# Side-chain replacements in an antibody Fv against a bacteriophage protein

The starting design was an antibody Fv modelled against a bacteriophage protein. Its third heavy-chain loop lay along a target strand, while its light chain covered the short helix leading into that strand.

Target sequence: MAELVRSKTISLVKPIAHDASKTTYEVVELSEPTLLQVQQFYDEQTKSGSLSGMGLLIALVSGVPREAIKKMAFTDYKACEVYMMRFLAYSPTGDDGAK

Starting design: VH: EVQLVESGGGLVQPGGSLRLSCAASGFTFSRYWMNWVRQAPGKGLEWVGEILRSGSDYTTHYAESVKGRFTISRDDSKNSLYLQMNSLKTEDTAVYYCARATNGIIGAPDPDDLEHPWGQGTTVTVSS VL: DIVMTQTPLSLSVTPGQPASISCKSSQSVVYDSKYIFLNWVLQKPGQSPQRLIYEASKRQSGVPDRFSGSGSGTDFTLKISRVEAEDVGVYYCMQYRTHTTFGQGTKLEIK

Predicted starting complex, target first:
Amino acid sequence: MAELVRSKTISLVKPIAHDASKTTYEVVELSEPTLLQVQQFYDEQTKSGSLSGMGLLIALVSGVPREAIKKMAFTDYKACEVYMMRFLAYSPTGDDGAK
Amino acid sequence: EVQLVESGGGLVQPGGSLRLSCAASGFTFSRYWMNWVRQAPGKGLEWVGEILRSGSDYTTHYAESVKGRFTISRDDSKNSLYLQMNSLKTEDTAVYYCARATNGIIGAPDPDDLEHPWGQGTTVTVSS
Amino acid sequence: DIVMTQTPLSLSVTPGQPASISCKSSQSVVYDSKYIFLNWVLQKPGQSPQRLIYEASKRQSGVPDRFSGSGSGTDFTLKISRVEAEDVGVYYCMQYRTHTTFGQGTKLEIK
Repeated sequence: MAELVRSKTISLVKPIAHDASKTTYEVVELSEPTLLQVQQFYDEQTKSGSLSGMGLLIALVSGVPREAIKKMAFTDYKACEVYMMRFLAYSPTGDDGAK
Repeated sequence: EVQLVESGGGLVQPGGSLRLSCAASGFTFSRYWMNWVRQAPGKGLEWVGEILRSGSDYTTHYAESVKGRFTISRDDSKNSLYLQMNSLKTEDTAVYYCARATNGIIGAPDPDDLEHPWGQGTTVTVSS
Repeated sequence: DIVMTQTPLSLSVTPGQPASISCKSSQSVVYDSKYIFLNWVLQKPGQSPQRLIYEASKRQSGVPDRFSGSGSGTDFTLKISRVEAEDVGVYYCMQYRTHTTFGQGTKLEIK
């Protein structure tokens, strides 16, 4: 059983830029989402599809602007998604489904 | 020991061309946006242009006074910044500095707050 | 382009006395109510420019605490609480929100 770490820093293979703030992100710091953030994820997923929903969730928990998240290399996005899905699949009985 | 060293300045006639170089050392050059800034004799500082990093496709921006005549490029494998100056005018006479731009980098150890280098400058004189 | 206007353009100060330089921009240099794209640069006689203050109020490492920057939006101030002989030179504000532009410079001299 892997212990669920409540925050994680993902190193990006391909850094992403947000030109308006003159900031480049070489990492994305992810954390356990709040109930509200999960609700926003599901609302966006329903409205605009699963890629848009997860992109929004990554932006919400990391503080990285959504414009920059949209520029992620897909393999970097998948690394973030894999981690975030562990929270969404969490079970309080100790059966997290990671098997 | 963060350093920027400009070279390639000299005397050139109006309408001529000149290529300036800036050699960077002591930091990870490829992480930073870079500026060229110039100073005419007895005058203030004037921004010439900037070049972004690989993640922003090395986008360049120029002051209106040099747009179309000057081209900024960089070679990250050689830690070098370049300024190609064409169709030079007497008004381009100045000391030319390269400088690291102020930009945020999240996820890197950032010595920028300890050092923000400007080079020593290289002199370009455009005179008939 | 964002025009940067400094006042005064020349300042003569008795050692030990305070100095204050104003910088006004034609447009806000603040993005998203959070990012302040305003630096102060000093060029001492015969030297290359050096950054003193970034993000309007943050001192570059090695800059004495007698230098302070303040302001927001379009109005910015650099203060030197007690001027010393080594502070002589030309002070520039610069914005880097849209391209980059410098103020005209303020020459500080010892009286």

All structures and binding outcomes here were estimated by computation, and none was measured. Binder residues are marked HC (heavy chain) or LC (light chain), with sequential numbering along each chain.

In CDR-H3, HC G104 and HC I106 formed backbone hydrogen bonds with target K22, T24 and E26. HC R31 and HC R53 both made salt bridges to target E26. LC Y31, LC Y35 and LC F37 provided an aromatic surface around target S21.

## HC G104→K

For HC G104→K, the predicted effect on binding was favorable, and this variant became the baseline.

Lysine kept the backbone hydrogen bonds that glycine had made with target K22 and T24, so the contacts did not explain the gain. One possibility is that replacing flexible glycine helped CDR-H3 hold the extended shape needed for strand pairing.

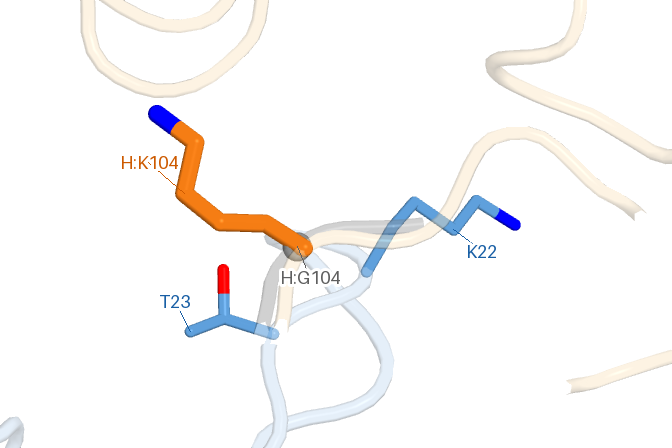
HC G104→K, with the old residue in gray, the new side chain in orange, and target K22 and T23 in blue. Throughout, dashed lines are the polar contacts of just the one model drawn; the text goes by what most predictions agree on, which may be fewer bonds.

## HC S56→R and HC I106→T

The binder bearing HC S56→R and HC I106→T was predicted to fall far short of the baseline and was set aside.

In CDR-H2, HC S56 had only grazed target A17 and D19 in the baseline, whereas arginine formed a salt bridge with D19. Threonine at HC 106 still touched target Y25 but lost isoleucine's packing on T23 and its backbone pairing with E26 and V27, although a hydrogen bond to the E26 backbone was present. Poorer strand pairing may have outweighed the new salt bridge.

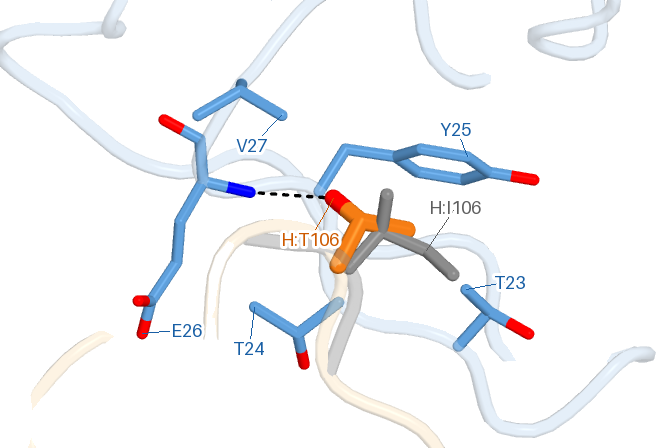
HC I106→T beside target T23, T24, Y25, E26 and V27.

## HC G107→S

With HC G107→S, computed affinity roughly matched that of the baseline, which stayed in place.

This CDR-H3 glycine had made only glancing contact with target E26 and V27. Serine rested against E26 and hydrogen-bonded to it. The bond may have added little because two arginines already engaged that glutamate.

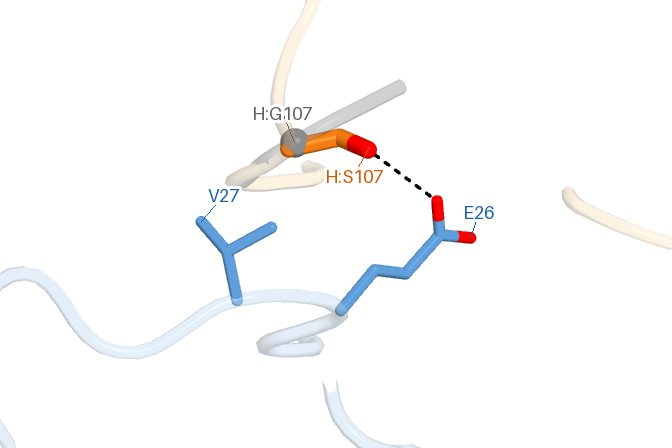
HC G107→S near target E26 and V27.

## HC R31→G and LC Y31→R

Once HC R31→G and LC Y31→R were made, the modelled interaction was severely undermined, and neither was kept.

The original CDR-H1 arginine had paired with target E26, and the CDR-L1 tyrosine had covered target H18, A20 and S21. The variant could not be placed reliably on the target, so its contacts were unknown. Removing a charge and an aromatic ring together plausibly loosened two separate anchors.

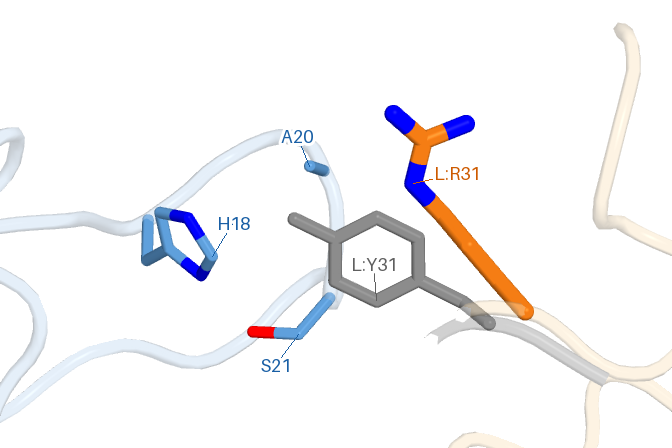
LC Y31→R with target H18, A20 and S21.

## HC S56→E and HC I106→W

Introducing HC S56→E and HC I106→W greatly decreased predicted affinity, so the baseline stood.

The Fv adopted a different pose. Tryptophan lay against target R66 and E67, having left the strand that isoleucine had paired with. The new glutamate contacted target T23 and Y25, whereas serine had sat near A17 and D19. The bulky indole, repulsion from target D19, or both may have disfavored the original arrangement.

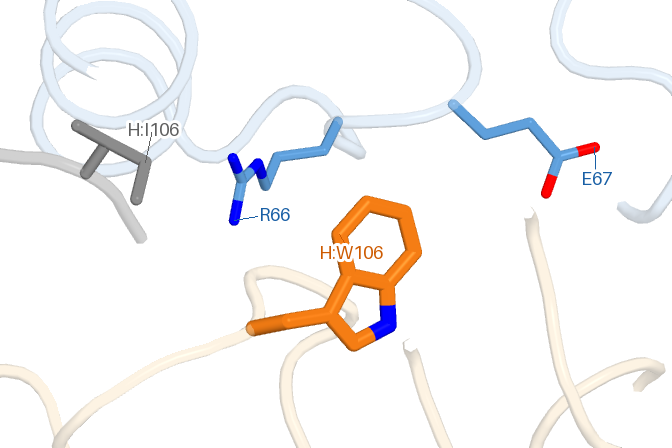
HC I106→W with target R66 and E67, the old binder superimposed on the new pose.

## HC R31→A and LC R97→S

The computed effect of HC R31→A with LC R97→S was unfavorable, and the pair was dropped.

Alanine gave up the salt bridge to target E26 and merely brushed P15 and T24. In CDR-L3, serine lost the hydrogen bond from the LC 97 backbone to target K22. Either loss could have contributed.

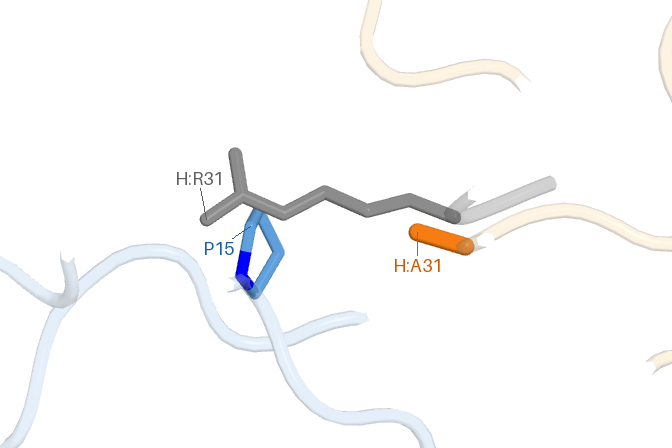
HC R31→A near target P15, the old binder superimposed on the new pose.

## HC R53→E and LC Y31→W

The variant carrying HC R53→E and LC Y31→W underperformed the baseline in the predictions and was not retained.

Tryptophan covered target H18, A20 and S21, as tyrosine had. Glutamate in CDR-H2 kept contact with target T24 and added a hydrogen bond there, but lost the salt bridge to E26. An acid near that carboxylate was a plausible liability, though a cost from the larger ring could not be excluded.

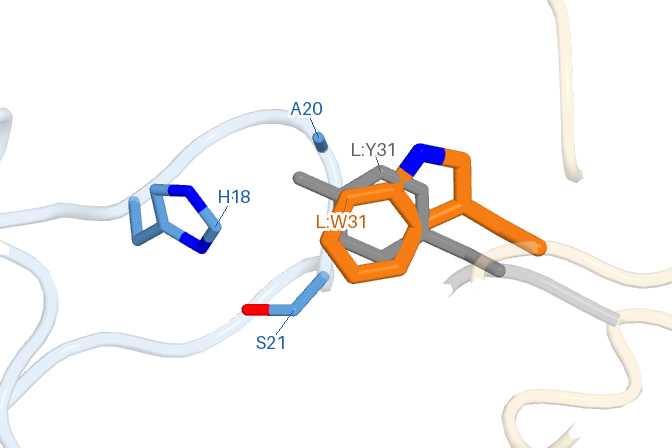
LC Y31→W against target H18, A20 and S21.

## HC R31→K and HC G107→D

With HC R31→K and HC G107→D, expected affinity fell far below the baseline, and both were discarded.

Lysine preserved the salt bridge to target E26. Aspartate packed against target V27, where glycine had only skirted E26 and V27. No lost contact explained so large a decline, but aspartate may have been repelled by E26 or poorly solvated beside valine. Lysine may also have been an imperfect substitute for arginine.

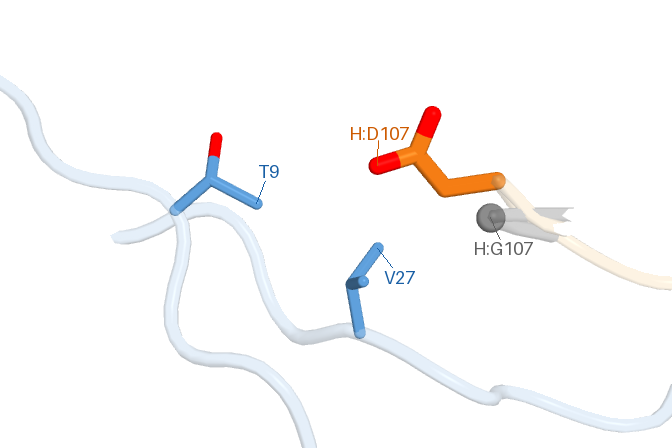
HC G107→D with target T9 and V27.

## LC Y31→N and LC F37→T

After LC Y31→N and LC F37→T, the predicted interaction was much weaker, leaving the baseline unchanged.

Asparagine touched target S21 and hydrogen-bonded to its backbone, but no longer covered H18 or A20. Threonine lost phenylalanine's packing on target S21 and K22. LC Y35 and LC R97 also lost contacts, while LC S33 gained a hydrogen bond to target S21. Small polar groups apparently could not replace the broad surface of the rings.

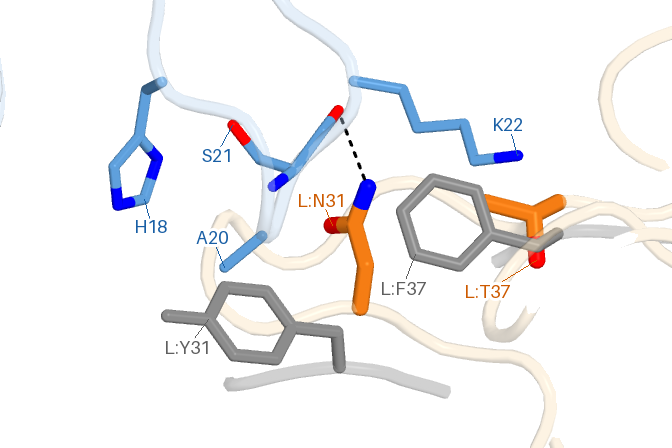
LC Y31→N and LC F37→T around target H18, A20, S21 and K22.

## HC R31→T and HC A108→K

Introducing HC R31→T and HC A108→K lowered computed affinity, and neither was carried forward.

Threonine scarcely reached target E26, while lysine in CDR-H3 turned alanine's marginal contact with E26 into a salt bridge. Elsewhere, HC R53 gained a hydrogen bond to target T24 and LC R97 lost its bond to target K22. Supplying the charge from another loop seemed insufficient to replace HC R31.

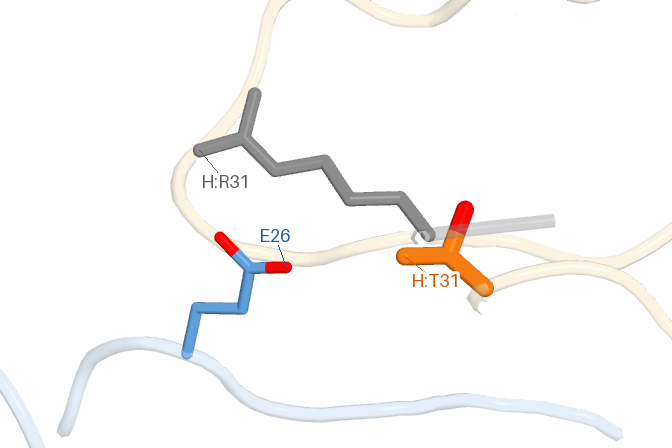
HC R31→T near target E26.

## HC R31→S and HC I106→F

For HC R31→S with HC I106→F, the predicted effect on binding was strongly unfavorable, and the baseline was kept.

Serine exchanged the salt bridge to target E26 for a backbone hydrogen bond to T24. Phenylalanine packed along target Y25, V27 and E29, but lost isoleucine's contact with T23 and backbone bond to V27. HC R53 also changed partners, gaining a salt bridge to target D19. The new contacts apparently did not repay those lost.

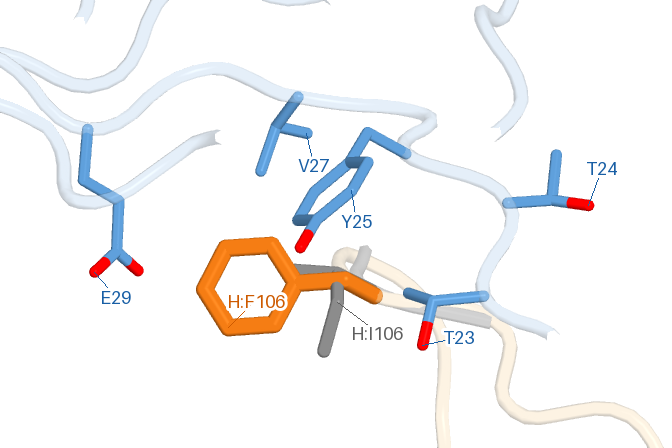
HC I106→F along target T23, T24, Y25, V27 and E29.

## HC R53→S and HC G107→S

The binder bearing HC R53→S and HC G107→S was predicted to outperform the baseline. Both replacements joined HC G104→K in the new baseline.

HC S53 gave up arginine's salt bridge to target E26 and most of its contact with T24. HC S107 packed against target E26 and hydrogen-bonded to it, as glycine had not. Because HC G107→S alone had been neutral, the gain probably came from HC R53→S or from the combination. Removing one long cation may have eased crowding around the glutamate.

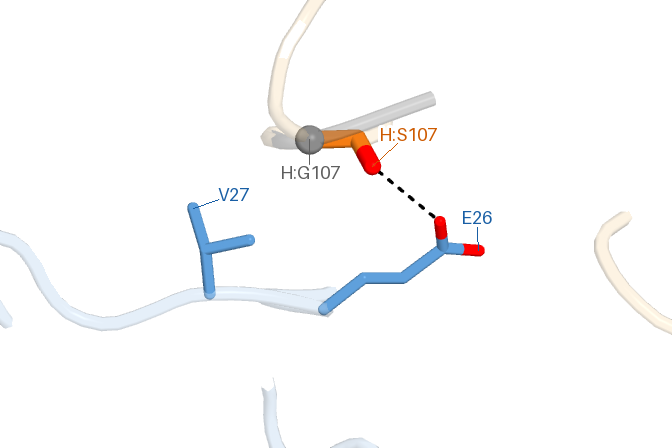
HC G107→S beside target E26 and V27.

## HC R31→M and HC L52→R

With HC R31→M and HC L52→R, modelled affinity decreased relative to the new baseline, and the variant was set aside.

Methionine lay against target P15 and E26 but could not form a salt bridge, and HC S107 lost its hydrogen bond to E26. Arginine at HC 52 paired with target D19, which leucine had hardly reached, but also approached the positive target K22. That repulsion and the losses at E26 may have outweighed the new pairing.

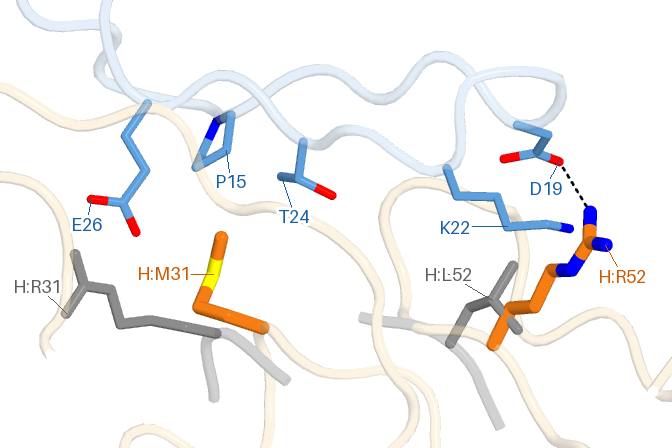
HC R31→M and HC L52→R with target P15, D19, K22, T24 and E26.

## HC R31→Y and LC R97→N

Once HC R31→Y and LC R97→N were made, the computed interaction weakened sharply, and neither was retained.

Asparagine preserved the backbone hydrogen bond to target K22. Tyrosine replaced the salt bridge to target E26 with packing on P15 and E26, and HC S107 again lost its hydrogen bond. Added contacts from HC W33 and HC N103 did not rescue the variant, suggesting that target E26 needed polar partners more than extra cover.

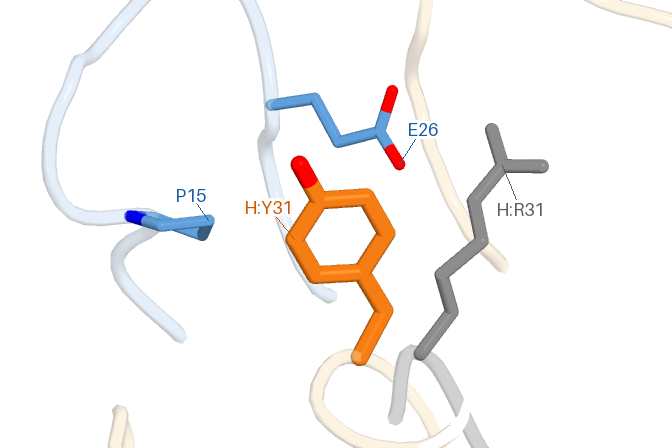
HC R31→Y against target P15 and E26.

## HC S54→E and HC N103→I

Introducing HC S54→E and HC N103→I increased predicted affinity over the baseline, and both were kept.

HC S54 had lacked a stable contact, whereas glutamate lay against target K14. Nearby, HC D57 gained a salt bridge to that lysine, and HC G55 paired with the backbone of target A17. Isoleucine at HC 103 packed on target K22, which asparagine had only brushed, although HC I106 lost contact with target T23. An acidic loop suits lysine's charge, and isoleucine suits its hydrocarbon stem, so either replacement could have helped.

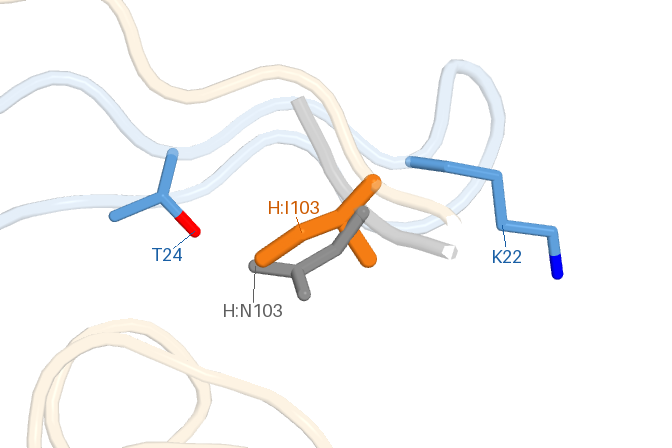
HC N103→I beside target K22 and T24.

## The resulting design

The best design combined HC R53→S, HC S54→E, HC N103→I, HC G104→K and HC G107→S. It was predicted to bind far better than the start, with a confidently modelled interface.

Final design: VH: EVQLVESGGGLVQPGGSLRLSCAASGFTFSRYWMNWVRQAPGKGLEWVGEILSEGSDYTTHYAESVKGRFTISRDDSKNSLYLQMNSLKTEDTAVYYCARATIKIISAPDPDDLEHPWGQGTTVTVSS VL: DIVMTQTPLSLSVTPGQPASISCKSSQSVVYDSKYIFLNWVLQKPGQSPQRLIYEASKRQSGVPDRFSGSGSGTDFTLKISRVEAEDVGVYYCMQYRTHTTFGQGTKLEIK

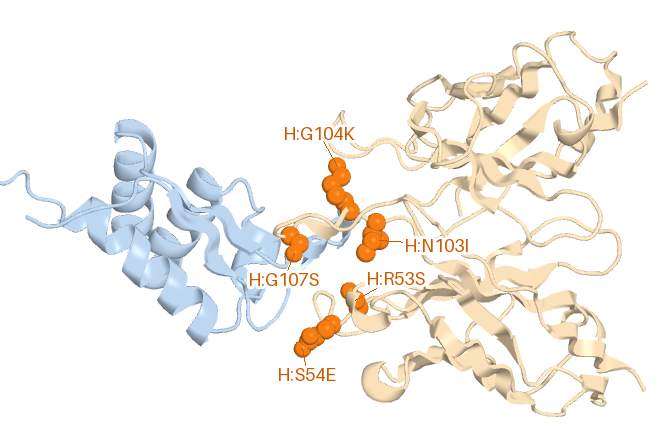
The whole final complex, with the target in pale blue, the binder in pale orange and side chains that differ from the start as orange spheres.

## What the target wants from a binder

The predictions favored a CDR-H3 backbone paired with target K22, T24 and E26, with lysine preferred to glycine at HC 104 and isoleucine at HC 106 against target Y25. They favored arginine at HC 31 for target E26, supported by serine at HC 107 when HC 53 was also serine. Every variant lacking HC R31 fared worse, although each carried a second replacement. Aromatic rings at LC 31 and LC 37 suited the surface around target S21, and an acidic CDR-H2 near target K14 was favored together with isoleucine at HC 103 against target K22.

The disfavored changes, all inferred from paired replacements, included threonine or large aromatics at HC 106, acids at HC 53 or HC 107 near target E26, and small polar residues in place of the light-chain rings. A new salt bridge elsewhere was not predicted to compensate for disturbing HC R31 or the strand pairing.